Designing a nanobody against a Fusobacterium hemolysin

The target is a hemolysin from Fusobacterium, possibly a single domain of the protein. The site combines strand residues, several of them hydrophobic, with a short helical stretch and the adjoining loop. The binder is a 120-residue nanobody, numbered sequentially along the chain, as is the target. All structures and effects on binding were computed from predicted interfaces, and none was measured.

Target sequence: MEELSRQFKAGEINENQLKEAARDIIKGYGKDIGIDFEVVYLDEETMPKDAKESTGSAYILDEKNRKVLVLIDVNKIKDTGDLFGTIAEEVSHGKDALEV

Starting nanobody, the first running best: QVQLVESGGGLVQAGGSLRLSCAASGSISIIIEMGWYRQAPGKQREVVATSTIDGSTNYADSVKGRFTISRDNDKNTVDLQMNNLKPEDTADYYCRAFARLAPGDYGDYWGQGTQVTVSS

The two are predicted to dock like this:
Amino acid sequence: MEELSRQFKAGEINENQLKEAARDIIKGYGKDIGIDFEVVYLDEETMPKDAKESTGSAYILDEKNRKVLVLIDVNKIKDTGDLFGTIAEEVSHGKDALEV
Amino acid sequence: QVQLVESGGGLVQAGGSLRLSCAASGSISIIIEMGWYRQAPGKQREVVATSTIDGSTNYADSVKGRFTISRDNDKNTVDLQMNNLKPEDTADYYCRAFARLAPGDYGDYWGQGTQVTVSS
Repeated sequence: MEELSRQFKAGEINENQLKEAARDIIKGYGKDIGIDFEVVYLDEETMPKDAKESTGSAYILDEKNRKVLVLIDVNKIKDTGDLFGTIAEEVSHGKDALEV
Repeated sequence: QVQLVESGGGLVQAGGSLRLSCAASGSISIIIEMGWYRQAPGKQREVVATSTIDGSTNYADSVKGRFTISRDNDKNTVDLQMNNLKPEDTADYYCRAFARLAPGDYGDYWGQGTQVTVSS
């Protein structure tokens, strides 16, 4: 994750490449903990209104198959610190929801 | 592929009530958020009320305490109970849904709108 942040800041990868790499990291971590993450990037207008002040949101798509949707605000992805903070928060929400 | 149909609009006296309903149809896996937006002539479209699949709701400040959104996930419907209506509530009301049709296949859908007119 630190290498990805460095590459983006150095201009070695563009925003789309950052998005793809972040999705792969999230899905890879999901495999490690038994959660099938589906990652979608949205703009502020499309983001659920209850999430407009955060970088993203997570929702259970299928409890039995442990599928969790992660919505990430594309306008906040440029700060890789916010993105990784969002990943940690949404992973915690998805794991807690599935264990309830 | 996804259609939203609004109903319940009309003409009402100030202080009255109306109930709007919206039904989503088509091949839908899950609806993440449904809600109501409105647009008065010459104004920008604004959010009125939304309901997210986790049960969260959001209201515009101008309608809090007067409007209530309710959602039925089994029927893919969202209703807006509008009480104590005011002339400034006059607008075209649009249903909106953000939906997942299939893995990786998301869409933002709008109804054709229903007119609400509140006379003084």

1. The first variant was R96L, in CDR3, where the arginine had hydrogen-bonded to the backbone of target T46. The mutation was expected to reduce affinity sharply, and no reliable binding pose emerged. Leucine's side chain cannot donate hydrogen bonds, so a polar anchor was probably lost. The starting design was retained.

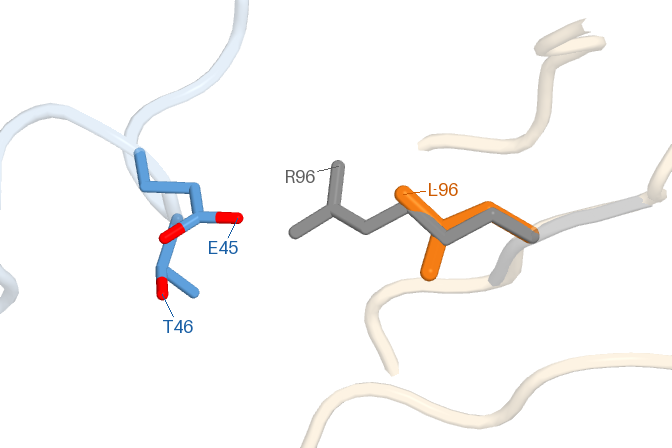
R96L overlaid on the earlier pose near target E45 and T46, with the old side chain gray, the new one orange and target residues blue. The close-ups each come from a single predicted structure, whose polar contacts are dashed; only those that persist from model to model count as bonds in the text.

2. In T52N+D54N+D105E, the CDR2 residues T52 and D54 had rested against target Y59, with D54 also near the like-charged target D50. D105 had no stable contact. The result was a predicted gain and became the running best. The pose shifted: both asparagines lay against target Y59, and N54 hydrogen-bonded to the backbone of target A58 and I60, while E105 stayed free. Binder S56 and N58 lost their contacts, and R96 bonded to the target backbone at M47 instead of T46. Replacing a repelled carboxylate with a hydrogen-bonding amide plausibly helped, though D54N was not tested alone.

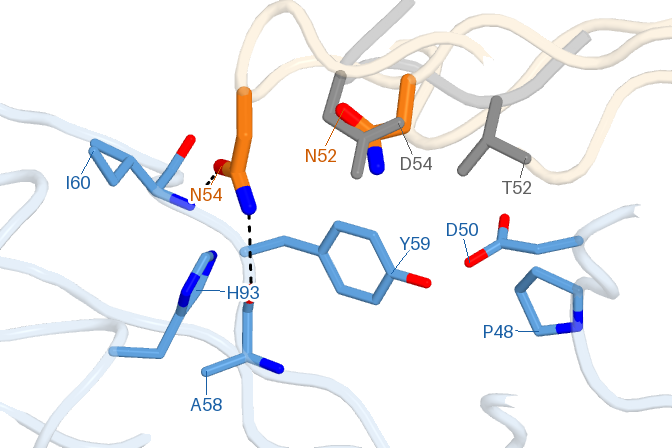
D54N and T52N with target P48, D50, A58, Y59, I60 and H93.

3. N52T+N54Y+N58L altered both asparagines on target Y59, including the backbone-bonding N54, and a CDR2 residue with no lasting contact. A large predicted loss followed, with no dependable pose, and variant 2 stayed ahead. Tyrosine may have been too bulky to reproduce the close backbone bonding of N54.

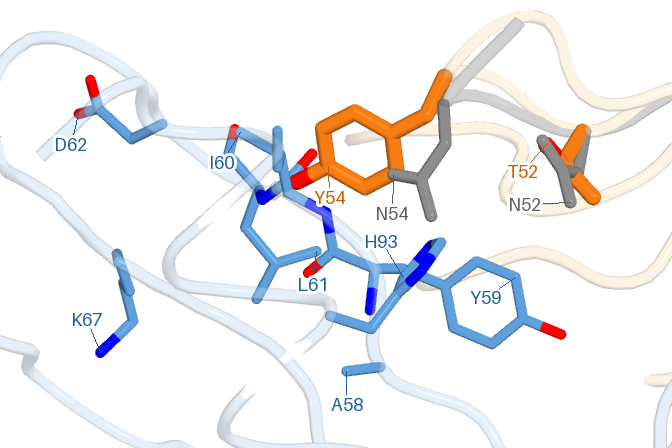
N54Y and N52T overlaid on the earlier pose, with target A58, Y59, I60, L61, D62, K67 and H93.

4. Next came T50H+N54F+F98N+Y106K. T50 had grazed target K49, and N54 had bonded to the target backbone. In CDR3, F98 had packed against target L42, P48 and L71, while Y106 covered target V40 and L69 and hydrogen-bonded to target E38. This variant was expected to be a much weaker binder and was dropped. It could not be placed with confidence, perhaps because both CDR3 rings had been stripped from a hydrophobic surface along with the N54 amide.

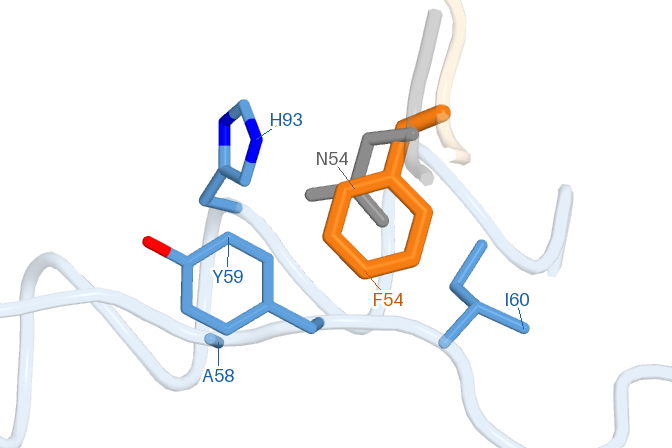
N54F overlaid on the earlier pose, with target A58, Y59, I60 and H93.

5. R96L+F98L+P103F changed the arginine bonded to the backbone of target M47, the ring on target L42, P48 and L71, and a proline that brushed target E38. Predicted affinity fell steeply, no clear pose was found, and the variant was discarded. R96L had been damaging alone in the starting design, so little could be inferred about the other two mutations.

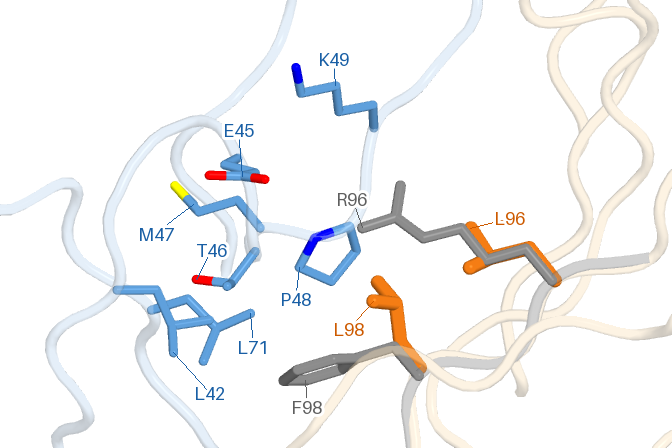
F98L and R96L overlaid on the earlier pose, with target L42, E45, T46, M47, P48, K49 and L71.

6. Before I32L+I53Y+R96L+Y106F, I32 in CDR1 had contacted target Y59 and L69, and I53 in CDR2 had leaned on target Y59. R96 held the target backbone, and Y106 bonded to target E38. The combination gave a large predicted loss without a settled pose and was not kept. Phenylalanine lacks the hydroxyl available to target E38, but R96L might again have been sufficient.

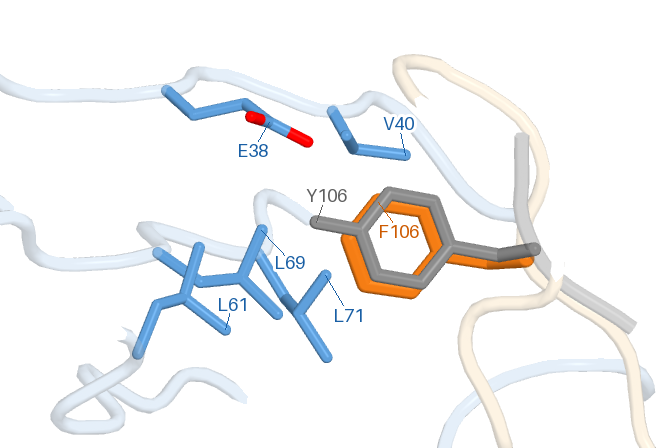
Y106F overlaid on the earlier pose, with target E38, V40, L61, L69 and L71.

7. I32A+Y59Q+F98Y+D108M changed the hydrophobic contacts I32 and F98, the binder's own Y59, which made no steady contact, and D108 in CDR3, which skimmed target E45 and T46. It was expected to reduce affinity greatly, yielded no credible pose and was set aside. Alanine may have left a gap over target Y59 and L69, and the new hydroxyl at 98 may have suited its nonpolar surroundings poorly.

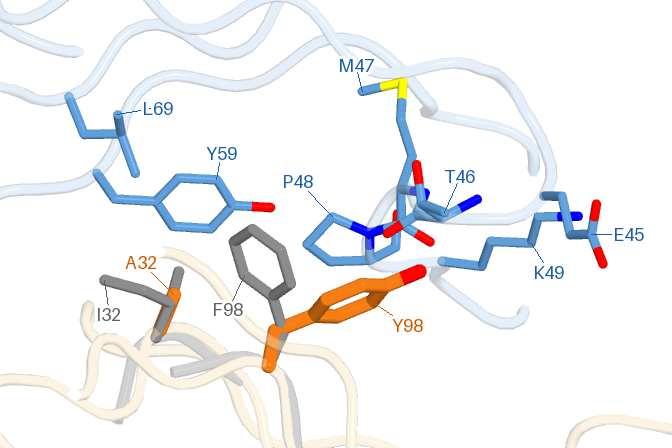
F98Y and I32A overlaid on the earlier pose, with target E45, T46, M47, P48, K49, Y59 and L69.

8. I32M+Y106K+D108E replaced both residues lying on target L69 and lengthened the acid beside target E45. A far weaker binder was predicted, with its placement unresolved, so variant 2 remained the running best. Lysine could in principle pair with target E38, but it would be a poor substitute for a ring covering target V40 and L69. Its share of the loss was not isolated.

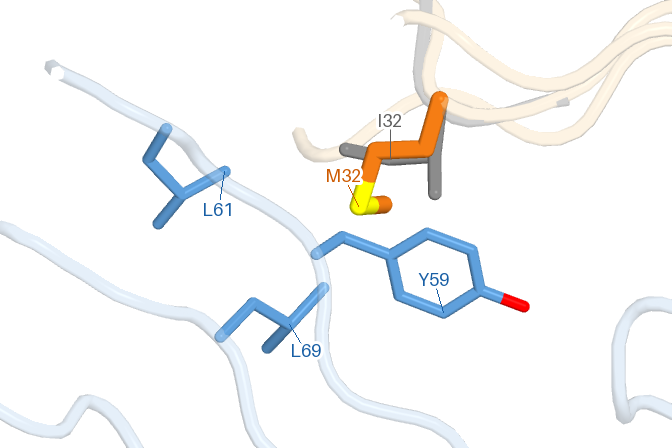
I32M overlaid on the earlier pose, with target Y59, L61 and L69.

9. In I32L+N58F+F98L+D108S, leucines replaced I32, on target Y59 and L69, and F98, on target L42, P48 and L71. N58 and D108 had contributed little or no contact. The predicted loss was large, no convincing pose appeared, and the variant was dropped. Both leucines preserved hydrophobicity, so side-chain shape may matter here, although the other mutations could also have contributed.

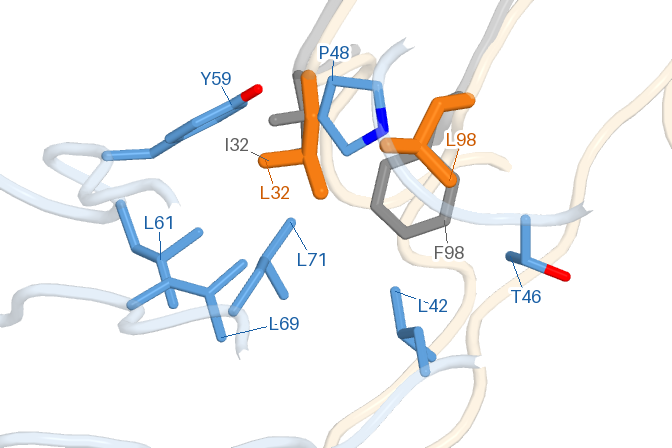
F98L and I32L with target L42, T46, P48, Y59, L61, L69 and L71.

10. D108A alone trimmed the aspartate at the edge of target E45 and T46. It was expected to enhance affinity and became the running best. A108 packed against target T46, as did F98, while R96 regained its backbone bond there and framework Y37 met target K49. N54 lost its bond to target A58, and R100 left target L61. A small neutral side chain probably let CDR3 settle against the helix without bringing an acid toward target E45.

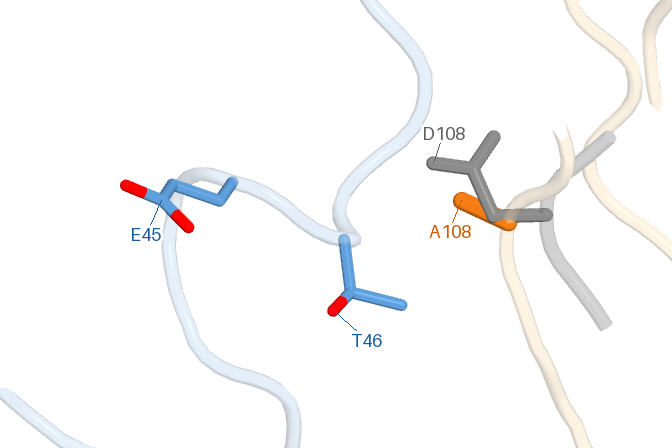
D108A with target E45 and T46.

11. S56G+R100K+L101A+P103S changed one CDR2 and three CDR3 residues. R100 had formed a salt bridge with target E38 near the like-charged target K67, P103 had brushed target E38, and the others had no stable contact. With a predicted gain, this variant took over as the running best. K100 kept the salt bridge and remained near target K67. The other new residues made no steady contact, and binder G104 lost its backbone bond to target E38. These contacts did not explain the gain.

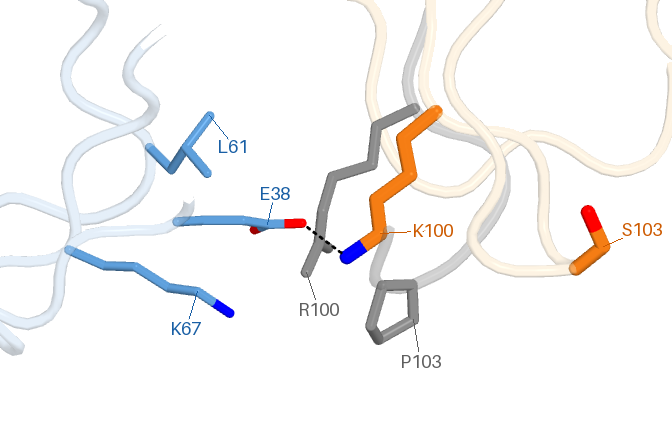
R100K and P103S with target E38, L61 and K67.

12. I30S+Y59Q+R96K altered a CDR1 residue grazing target L61, the binder's non-contacting Y59, and the arginine now bonded to the backbone of target E45, T46 and M47. It was expected to be a weaker binder and was not adopted. S30 and Q59 changed little, while K96 only brushed that stretch of backbone. Positive charge was probably insufficient without arginine's broad, hydrogen-bonding guanidinium group.

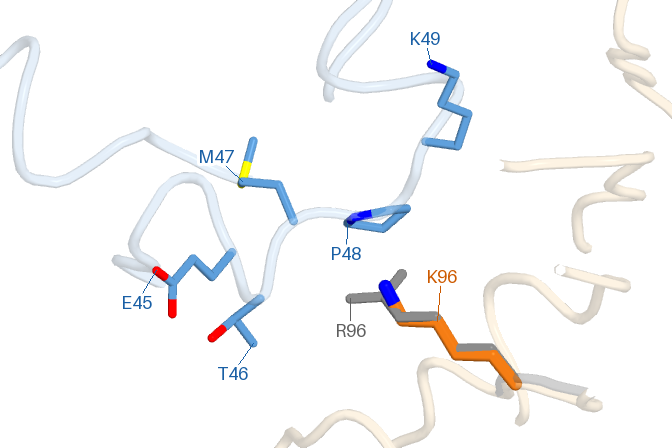
R96K with target E45, T46, M47, P48 and K49.

13. For N58Y+K100R+E105D+A108P, N58 had lightly touched target D50, K100 had paired with target E38, E105 had been free, and A108 had rested on target T46. The outcome was a predicted loss, leaving variant 11 in place. R100 kept the salt bridge, P108 stayed on target T46, and D105 remained free. Y58 and binder T50 packed against target K49, and I30 against target L61. The added contacts offered no explanation for the decline.

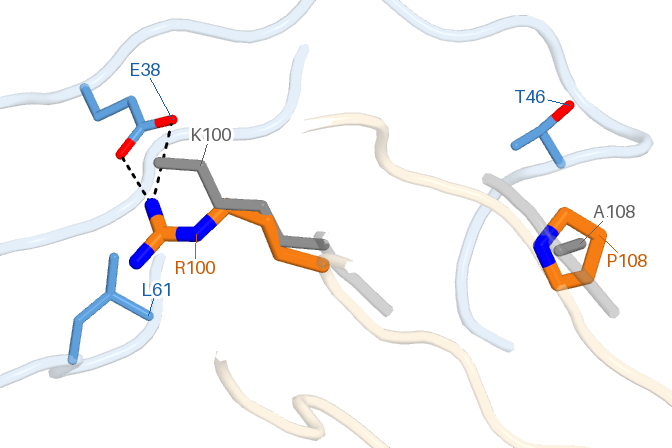
K100R and A108P with target E38, T46 and L61.

14. N52T alone restored the original threonine where asparagine lay against target Y59. Predicted affinity was essentially unchanged, and the running best kept N52. Threonine made the same contact, suggesting that either small polar residue fits. This also pointed, indirectly, toward position 54 as a likelier contributor in variants 2 and 3.

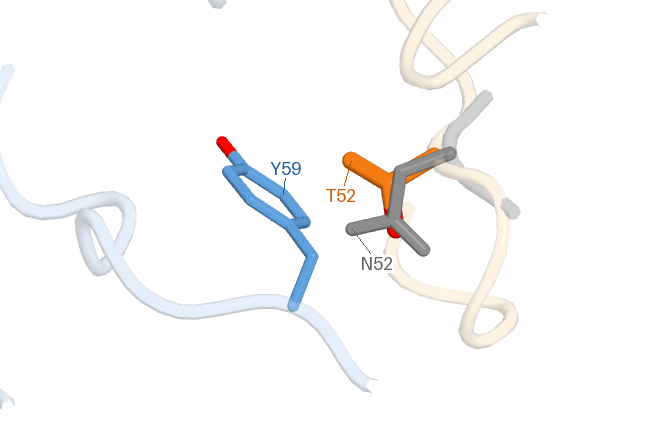
N52T with target Y59.

15. N52S+N58Y+K100R+A108P changed residues that had met target Y59, D50, E38 and T46, respectively. It was expected to reduce affinity and was not carried forward. S52 traded target Y59 for a hydrogen bond to target D50, Y58 reached target K49, and P108 stayed on target T46. R100 kept its salt bridge and joined I30 on target L61. However, N54 moved from target I60 to Y59, losing its backbone bond, and R96 lost its bond to target M47. Those losses may have outweighed the new packing, though the mutations shared with variant 13 were also suspect.

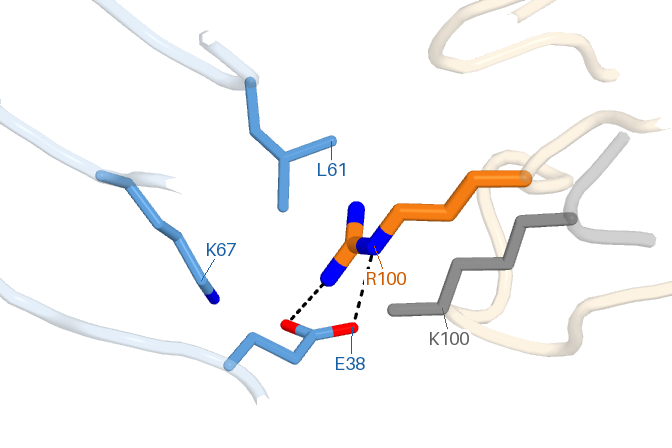
K100R with target E38, L61 and K67.

16. R96Y placed an aromatic ring where arginine had bonded to the backbone of target E45, T46 and M47. A weaker binder was predicted, and the running best stood. Y96 only skimmed target M47, P48 and K49, and A108 lost contact with target T46. Like leucine and lysine, tyrosine apparently could not reproduce arginine's hold on the backbone.

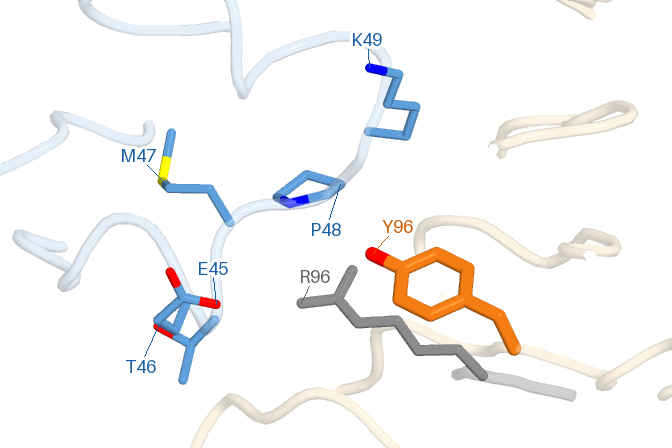
R96Y with target E45, T46, M47, P48 and K49.

The best design overall was variant 11, carrying T52N+D54N+S56G+R100K+L101A+P103S+D105E+D108A. It was expected to be a much stronger binder than the starting nanobody, although its interface was predicted with only moderate confidence.

Final sequence: QVQLVESGGGLVQAGGSLRLSCAASGSISIIIEMGWYRQAPGKQREVVATSNINGGTNYADSVKGRFTISRDNDKNTVDLQMNNLKPEDTADYYCRAFAKAASGEYGAYWGQGTQVTVSS

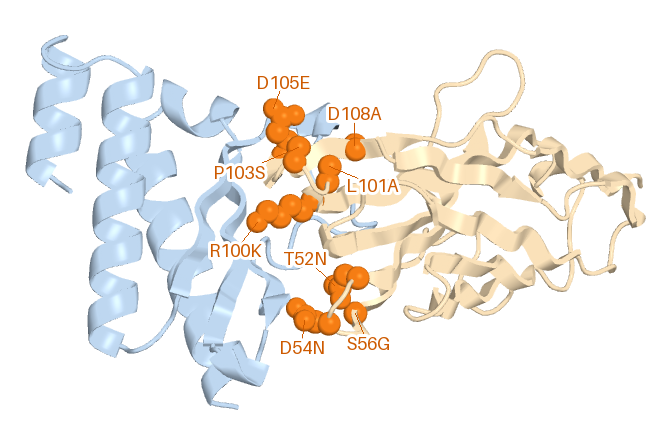
The final complex, with the target pale blue, the binder pale orange and side chains that differ from the start as orange spheres.

The predictions most clearly favored two binder residues near the target helix, both supported by single mutations: arginine at 96, bonded to the backbone of target E45, T46 and M47, and alanine rather than aspartate at 108, against target T46. With less direct evidence, they favored asparagine at 54 for the backbone of target I60, and a basic residue at 100, lysine in the best design, for target E38. Position 52 accepted asparagine or threonine.

The hydrophobic contacts to preserve were F98 on target L42, T46, P48 and L71, Y106 on target V40 and L69 with its hydrogen bond to target E38, and I32 and I53 on target Y59. Every variant altering these gave a large predicted loss, though always alongside other mutations. Binder E33 and Y37 held the target's P48–K49 loop and were never varied. The predictions argued against replacing R96 and, more tentatively, against acids near target E45 or D50, aromatic rings at 54, and the combination N58Y+K100R+A108P.